Target, the molybdopterin synthase sulfur carrier subunit from Bacillaceae: MVKILFFAGLAEKTGKREMQIDEGTNWQVGQLRDWLQEQYPQAKSELSHSMIAVNEEYATKDEWINDQDVVAFIPPVSGG

Starting binder, a 124-residue nanobody: EVQLVESGGGLVQPGGSLRLSCAASGRTDGTYHVGWYRQAPGKGRELVAGILARSGSPGYADSVKGRFTISRDNAKNTLYLQMNSLRPEDTAVYYCAFLIRDPDDPDGAYDFYWGQGTLVTVSS

The site spans target strand residues Phe7, Met51, Ala53, Ala72 and Ile74, an acidic loop at Glu56–Tyr58, and the tail around Val77. Initially the binder's CDR1 and CDR2 meet the strands and acidic loop, CDR3 lies on Phe7, Ala8 and Val77, and the framework reaches Met51 and Val77. Numbering is sequential along each chain and follows no antibody scheme. All structures and binding effects described here are computed, and none is measured. Each mutant is built on and compared with the baseline, the best design so far.

S57K replaces binder Ser57, a CDR2 residue that only grazes target Glu56, Glu57 and Tyr58. Taken alone, this mutant is predicted to bind about as tightly as the baseline. Lys57 forms a salt bridge with target Glu57, and the binder's Ile51 backbone gains a hydrogen bond to target Tyr58. The ion pair may barely repay the cost of desolvating it, and the baseline stands.

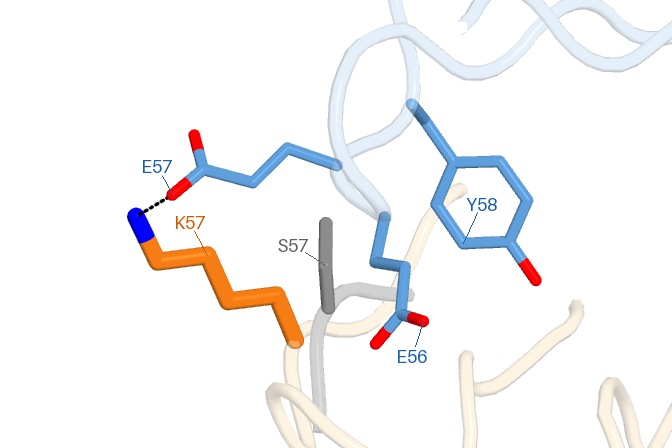
S57K beside target Glu56, Glu57 and Tyr58, with the old side chain gray, the new one orange and target residues blue. In every panel, a dashed line is a polar contact in that particular model; the text counts only contacts that most of the models share.

Y32I replaces Tyr32 in the binder's CDR1, which rests against target Phe7, Glu56 and Ala72. With this replacement, the complex is predicted to be less stable. No reliable pose emerges, so the new contacts are unknown. A short, branched side chain presumably cannot span the surface that tyrosine covers.

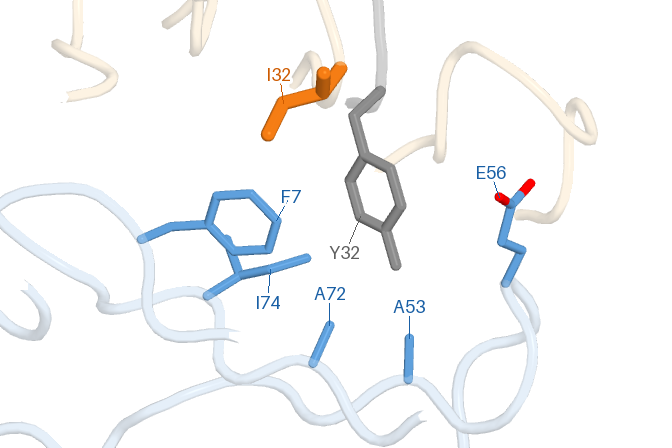
Y32I with target Phe7, Ala53, Glu56, Ala72 and Ile74.

H33N+L52G+S55T alters CDR1 and CDR2. Binder His33 hydrogen-bonds to target Tyr58 and touches Ile74, binder Leu52 lies against target Ala53 and Glu56–Tyr58, and binder Ser55 hydrogen-bonds to the target's Glu56 backbone. The combination is likely a setback. The mutant cannot be placed with confidence. Losing the leucine side chain is a plausible cause, but the three effects cannot be separated.

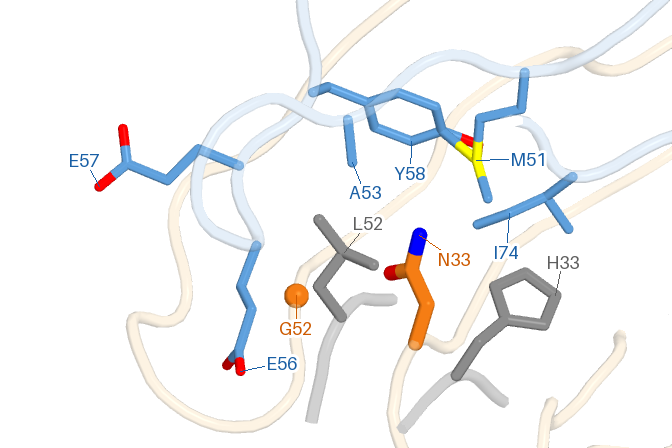
L52G and H33N with target Met51, Ala53, Glu56, Glu57, Tyr58 and Ile74.

Y32E+I51Y+L52N changes binder Tyr32 and Leu52, with the contacts just described, and Ile51, which brushes target Tyr58. This mutant is predicted to bind less tightly than the baseline. Its binding mode is uncertain. Two packing residues become polar, and one brings a negative charge toward target Glu56; either change, or the added bulk at 51, could contribute.

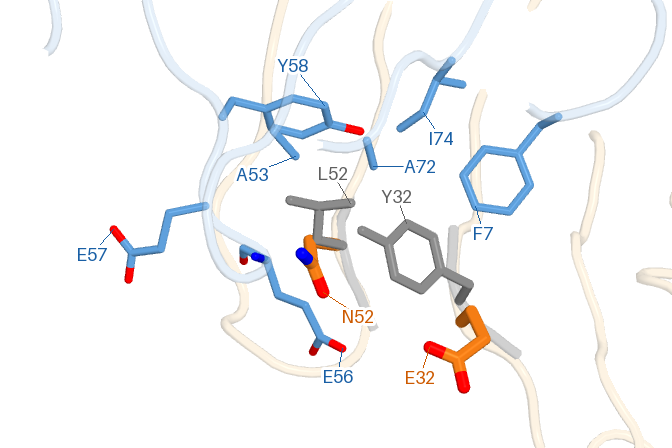
L52N and Y32E laid onto the earlier design's pose, with target Phe7, Ala53, Glu56, Glu57, Tyr58, Ala72 and Ile74.

I51M+R54H+S57I lies wholly in the binder's CDR2, where Arg54 leans on target Glu56, while Ile51 and Ser57 make glancing contact with the same loop. The resulting complex is expected to be less stable. The model offers no dependable pose. A nonpolar residue at 57 may suit the acidic loop poorly, although no single replacement can be blamed.

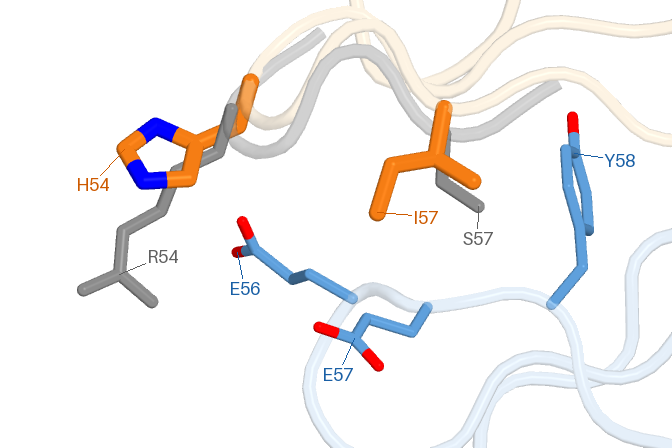
S57I and R54H with target Glu56, Glu57 and Tyr58.

I51L+F112Y replaces binder Ile51, at the edge of target Tyr58, and Phe112 in CDR3, which sits on target Ala8 and Val77. The pair is likely a wash. Leu51 remains peripheral, while Tyr112 keeps the ring's packing and hydrogen-bonds to the target's Pro75 backbone. Binder Tyr110 also gains a backbone hydrogen bond with target Ala8. These bonds may merely replace bonds to water, and the starting design remains the baseline.

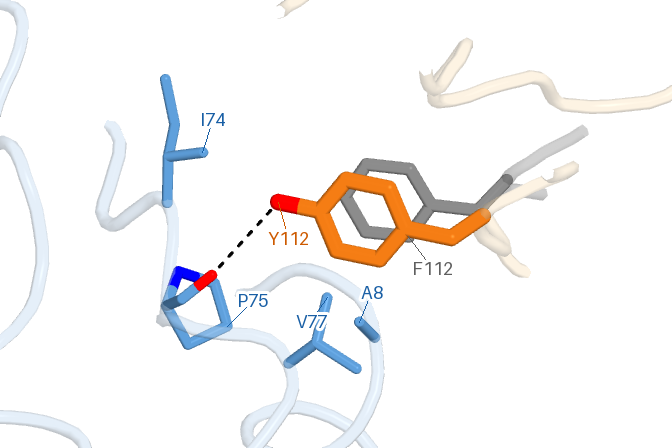
F112Y with target Ala8, Ile74, Pro75 and Val77.

A53V+S57D+P58T changes three binder CDR2 residues: Ala53 has no steady contact, Ser57 skims the acidic loop, and Pro58 scarcely reaches target Tyr58. This mutant is predicted to bind more tightly, and it becomes the baseline. Asp57 packs against target Glu57 and Tyr58 and hydrogen-bonds to the Tyr58 backbone, while Val53 and Thr58 contribute little contact. The backbone bond between binder Tyr110 and target Ala8 appears here too. CDR2 may be better seated, but the credit belongs to the set.

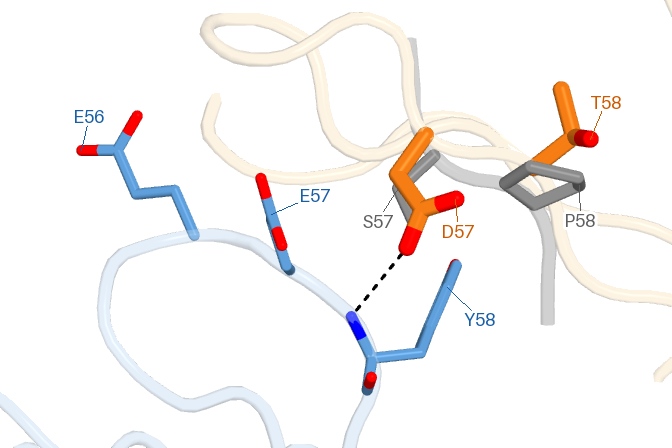
S57D and P58T with target Glu56, Glu57 and Tyr58.

D57Y replaces the new binder Asp57, which touches target Glu57 and bonds to the Tyr58 backbone. Assuming the binder acquires it, the complex is predicted to be less stable. No convincing pose is found. A rigid aromatic ring probably fits poorly against this polar stretch, so Asp57 stays.

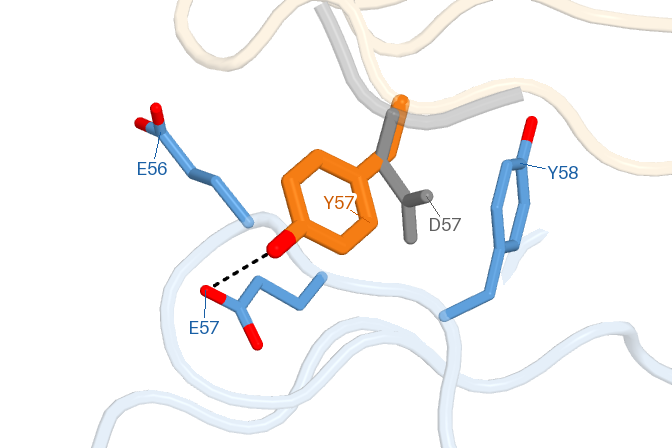
D57Y with target Glu56, Glu57 and Tyr58.

L52P replaces binder Leu52, which now lies along target Glu56, Glu57 and Tyr58. It is likely a setback. The mutant's position on the target is unresolved. Proline shortens the side chain, removes an amide hydrogen and constrains the backbone, any of which could disturb CDR2.

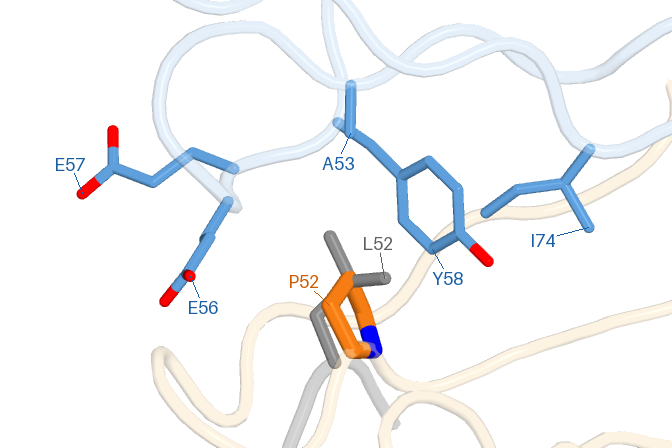
L52P with target Ala53, Glu56, Glu57, Tyr58 and Ile74.

F112Y now comes by itself, replacing the binder ring that contacts target Ala8 and Val77. The mutant is expected to bind about as tightly as the baseline. Tyr112 again bonds to the target's Pro75 backbone but leaves Val77. Binder His33 shifts from target Ile74 to Met51, binder Leu52 reaches target Ala53, and the binder's Gly50 backbone bonds to target Tyr58. Gains and losses appear to cancel, and Phe112 is retained.

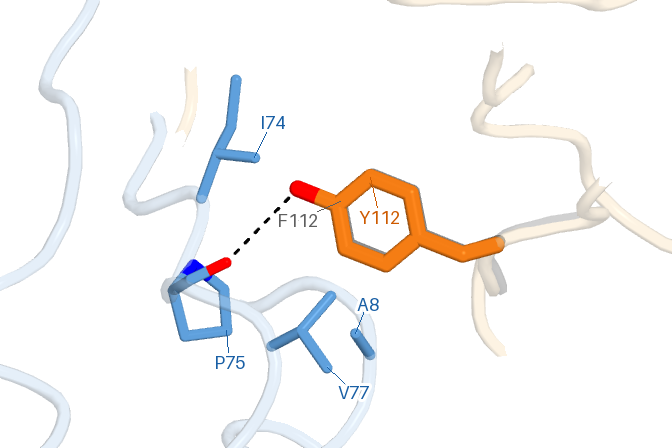
F112Y with target Ala8, Ile74, Pro75 and Val77.

R54N+I100Q replaces binder Arg54, which in this baseline forms a salt bridge with target Glu56, and Ile100 in CDR3, which has no lasting contact. The complex is expected to be more stable, and both replacements are carried forward. Asn54 packs on target Glu56 and hydrogen-bonds to it, whereas Gln100 stays clear of the target. The salt bridge seems dispensable, but the contacts do not reveal which replacement helps.

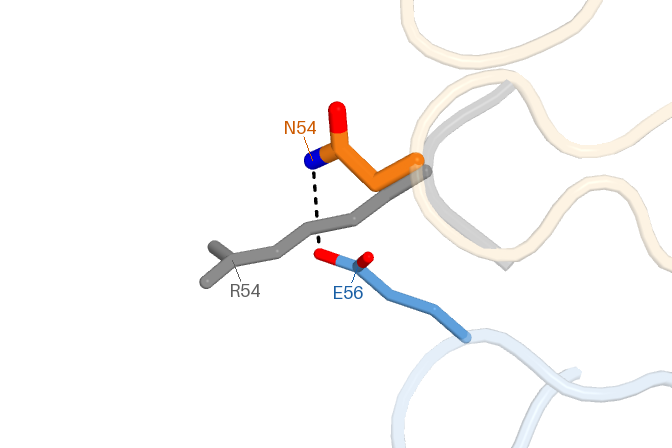
R54N with target Glu56.

N54G removes the binder side chain that hydrogen-bonds to target Glu56. It is likely a wash. Gly54 hardly touches Glu56, while binder framework Tyr37 gains contact with target Val77. The asparagine's bond may therefore be worth little, or its loss may be offset elsewhere. The baseline keeps Asn54.

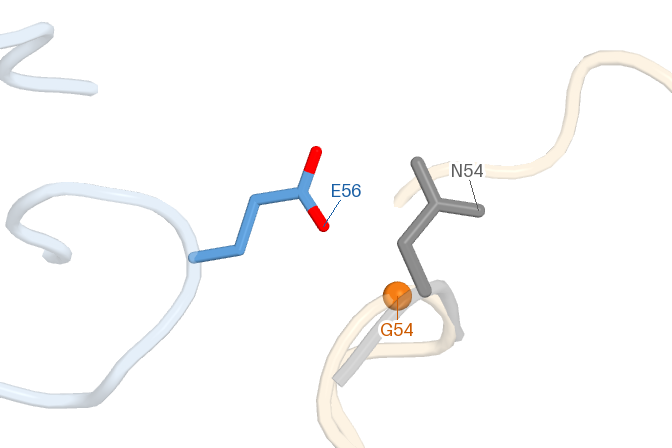
N54G with target Glu56.

T58R+G108Y+Y110R alters CDR2 and CDR3. Binder Thr58 and Gly108 lie at the fringes of target Tyr58 and Arg17, respectively, and binder Tyr110 packs on target Phe7 and shares a backbone hydrogen bond with Ala8. This mutant is predicted to bind far less tightly. It has no trustworthy pose. Lost aromatic packing, a stiffer CDR3 and positive charge near target Arg17 are all possible causes.

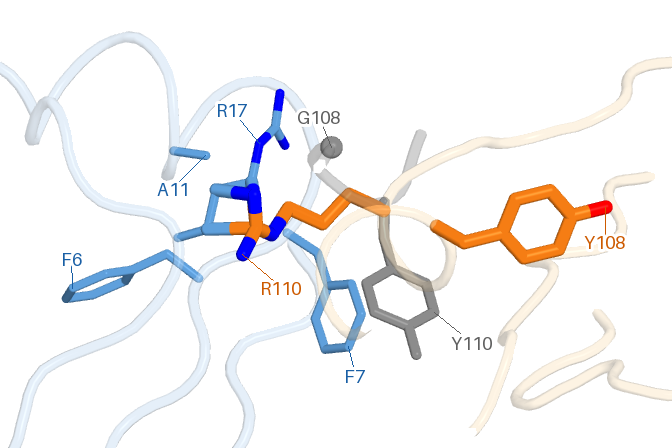
Y110R and G108Y with target Phe6, Phe7, Ala11 and Arg17.

L52I replaces binder Leu52, against target Glu56–Tyr58, with its isomer. The complex is predicted to be more stable, making this mutant the baseline. Ile52 touches the same target residues, and the binder's Ile51 backbone gains a hydrogen bond to target Tyr58. Branching at the β-carbon may favor an extended backbone while preserving the nonpolar bulk that proline reduces.

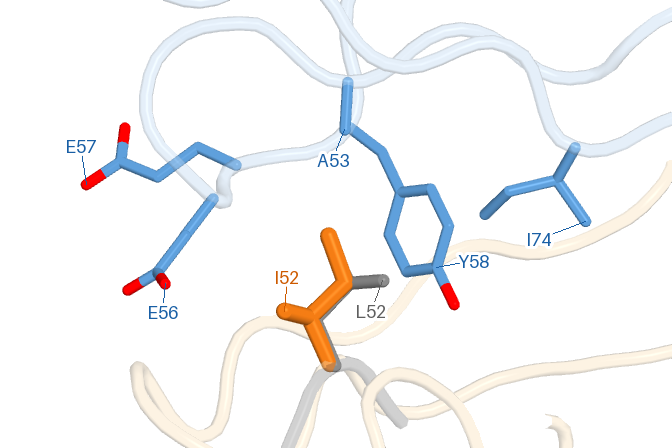
L52I with target Ala53, Glu56, Glu57, Tyr58 and Ile74.

D57I replaces binder Asp57, which still contacts target Glu57 and the Tyr58 backbone. It is likely a major setback and is not kept. Ile57 touches Glu57 but lacks the hydrogen bond, and the binder's Pro106 backbone loses its bond to target Arg17. Since serine, lysine and aspartate are all tolerated here, a nonpolar group probably covers polar target atoms without satisfying them.

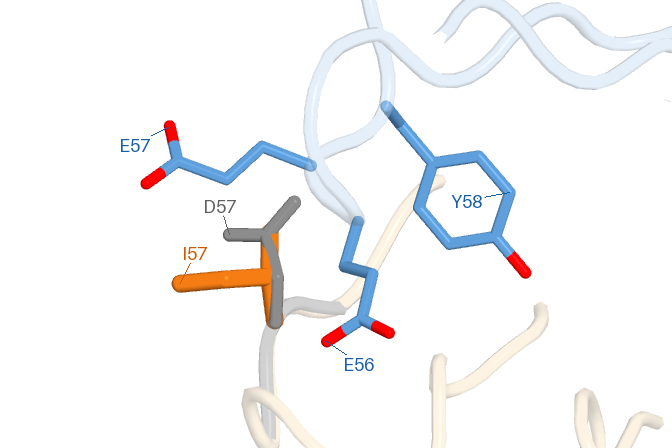
D57I with target Glu56, Glu57 and Tyr58.

H33M replaces binder His33, which hydrogen-bonds to target Tyr58 and packs on Ile74. Taken alone, this mutant is predicted to bind far more tightly, and it becomes the baseline. Met33 keeps only the Ile74 contact. Binder Tyr32 and Leu99 leave target Ile74, and binder Ile51 loses its bond to target Tyr58. In exchange, binder Tyr37 bonds to the target's Pro75 backbone, binder Arg45 makes a backbone bond with target Val77, and binder Phe112 packs on Pro75. Flexible, nonpolar methionine may suit Ile74 better and let the tail settle against the framework.

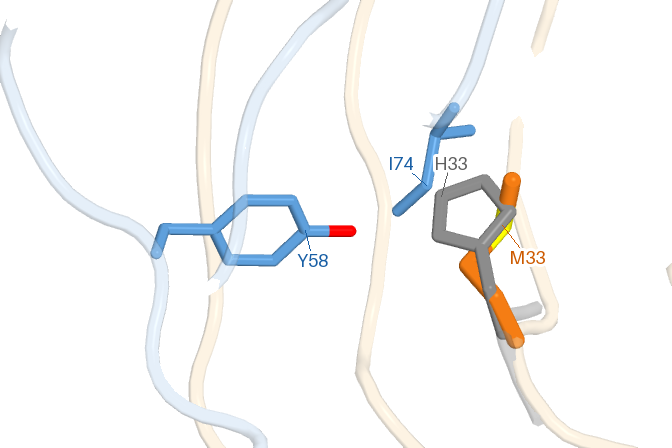
H33M with target Tyr58 and Ile74.

D57S restores the starting residue in place of binder Asp57, which contacts target Glu57 and the Tyr58 backbone. The complex is expected to be as stable as before. Ser57 preserves both interactions and adds a hydrogen bond to Glu57. Polarity thus seems to matter more than charge here, and Asp57 remains in the baseline.

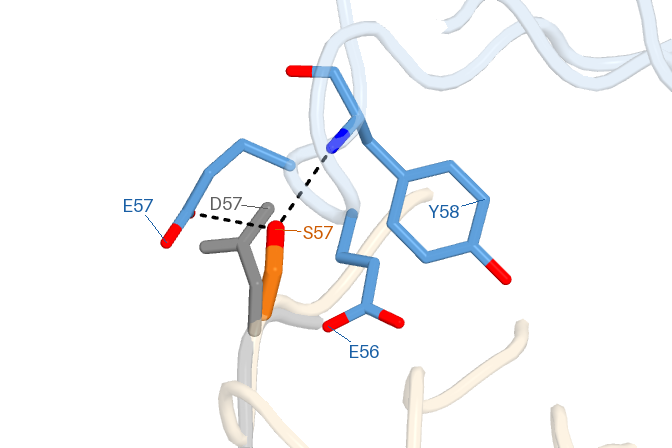
D57S with target Glu56, Glu57 and Tyr58.

Y32F removes the hydroxyl from binder Tyr32, now packed on target Phe7 and Ala72. It is likely a severe setback and is dropped. Phe32 keeps Phe7 but trades Ala72 for Ile74, which binder Leu99 also reaches. Binder Met33 loses target Ile74, and binder Tyr37 and Phe112 lose target Pro75. The hydroxyl may hold the ring in a position that leaves room for Met33, although no hydrogen bond to the target accounts for this.

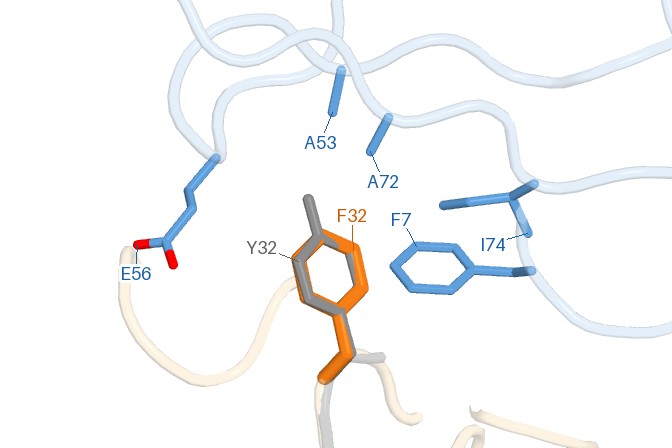
Y32F with target Phe7, Ala53, Glu56, Ala72 and Ile74.

The best design, H33M+L52I+A53V+R54N+S57D+P58T+I100Q, has a confidently modelled interface and is predicted to bind far better than the starting nanobody: EVQLVESGGGLVQPGGSLRLSCAASGRTDGTYMVGWYRQAPGKGRELVAGIIVNSGDTGYADSVKGRFTISRDNAKNTLYLQMNSLRPEDTAVYYCAFLQRDPDDPDGAYDFYWGQGTLVTVSS

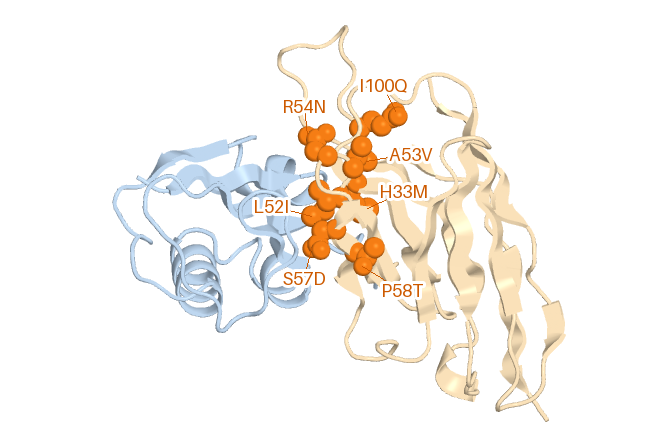
The final complex, with the target pale blue, the binder pale orange and side chains that differ from the start as orange spheres.

Against this target, the predictions favor nonpolar packing on the strands and hydrogen bonds to exposed backbone. Target Phe7 is covered by binder Tyr32, Leu99 and Tyr110, and position 32 prefers tyrosine even to phenylalanine. Target Ile74 favors methionine over histidine at binder 33, with framework Leu47 alongside. Binder Tyr37, Arg45, Phe112 and Trp114 hold the target's Pro75–Val77 tail, with either phenylalanine or tyrosine acceptable at 112, and the CDR3 backbone bonds to target Ala8 and Arg17.

Along the target's acidic loop, the predictions favor isoleucine at binder 52 and a small polar residue, aspartate or serine, at 57, with Ser55 bonding to the target backbone. Position 54 accepts asparagine or glycine, and salt bridges to this loop bring no evident advantage. The replacements to avoid are isoleucine or phenylalanine at 32, proline at 52, and isoleucine or tyrosine at 57. Glutamate at 32, glycine or asparagine at 52, and changes at 108 and 110 are also suspect, though they appear only in combinations.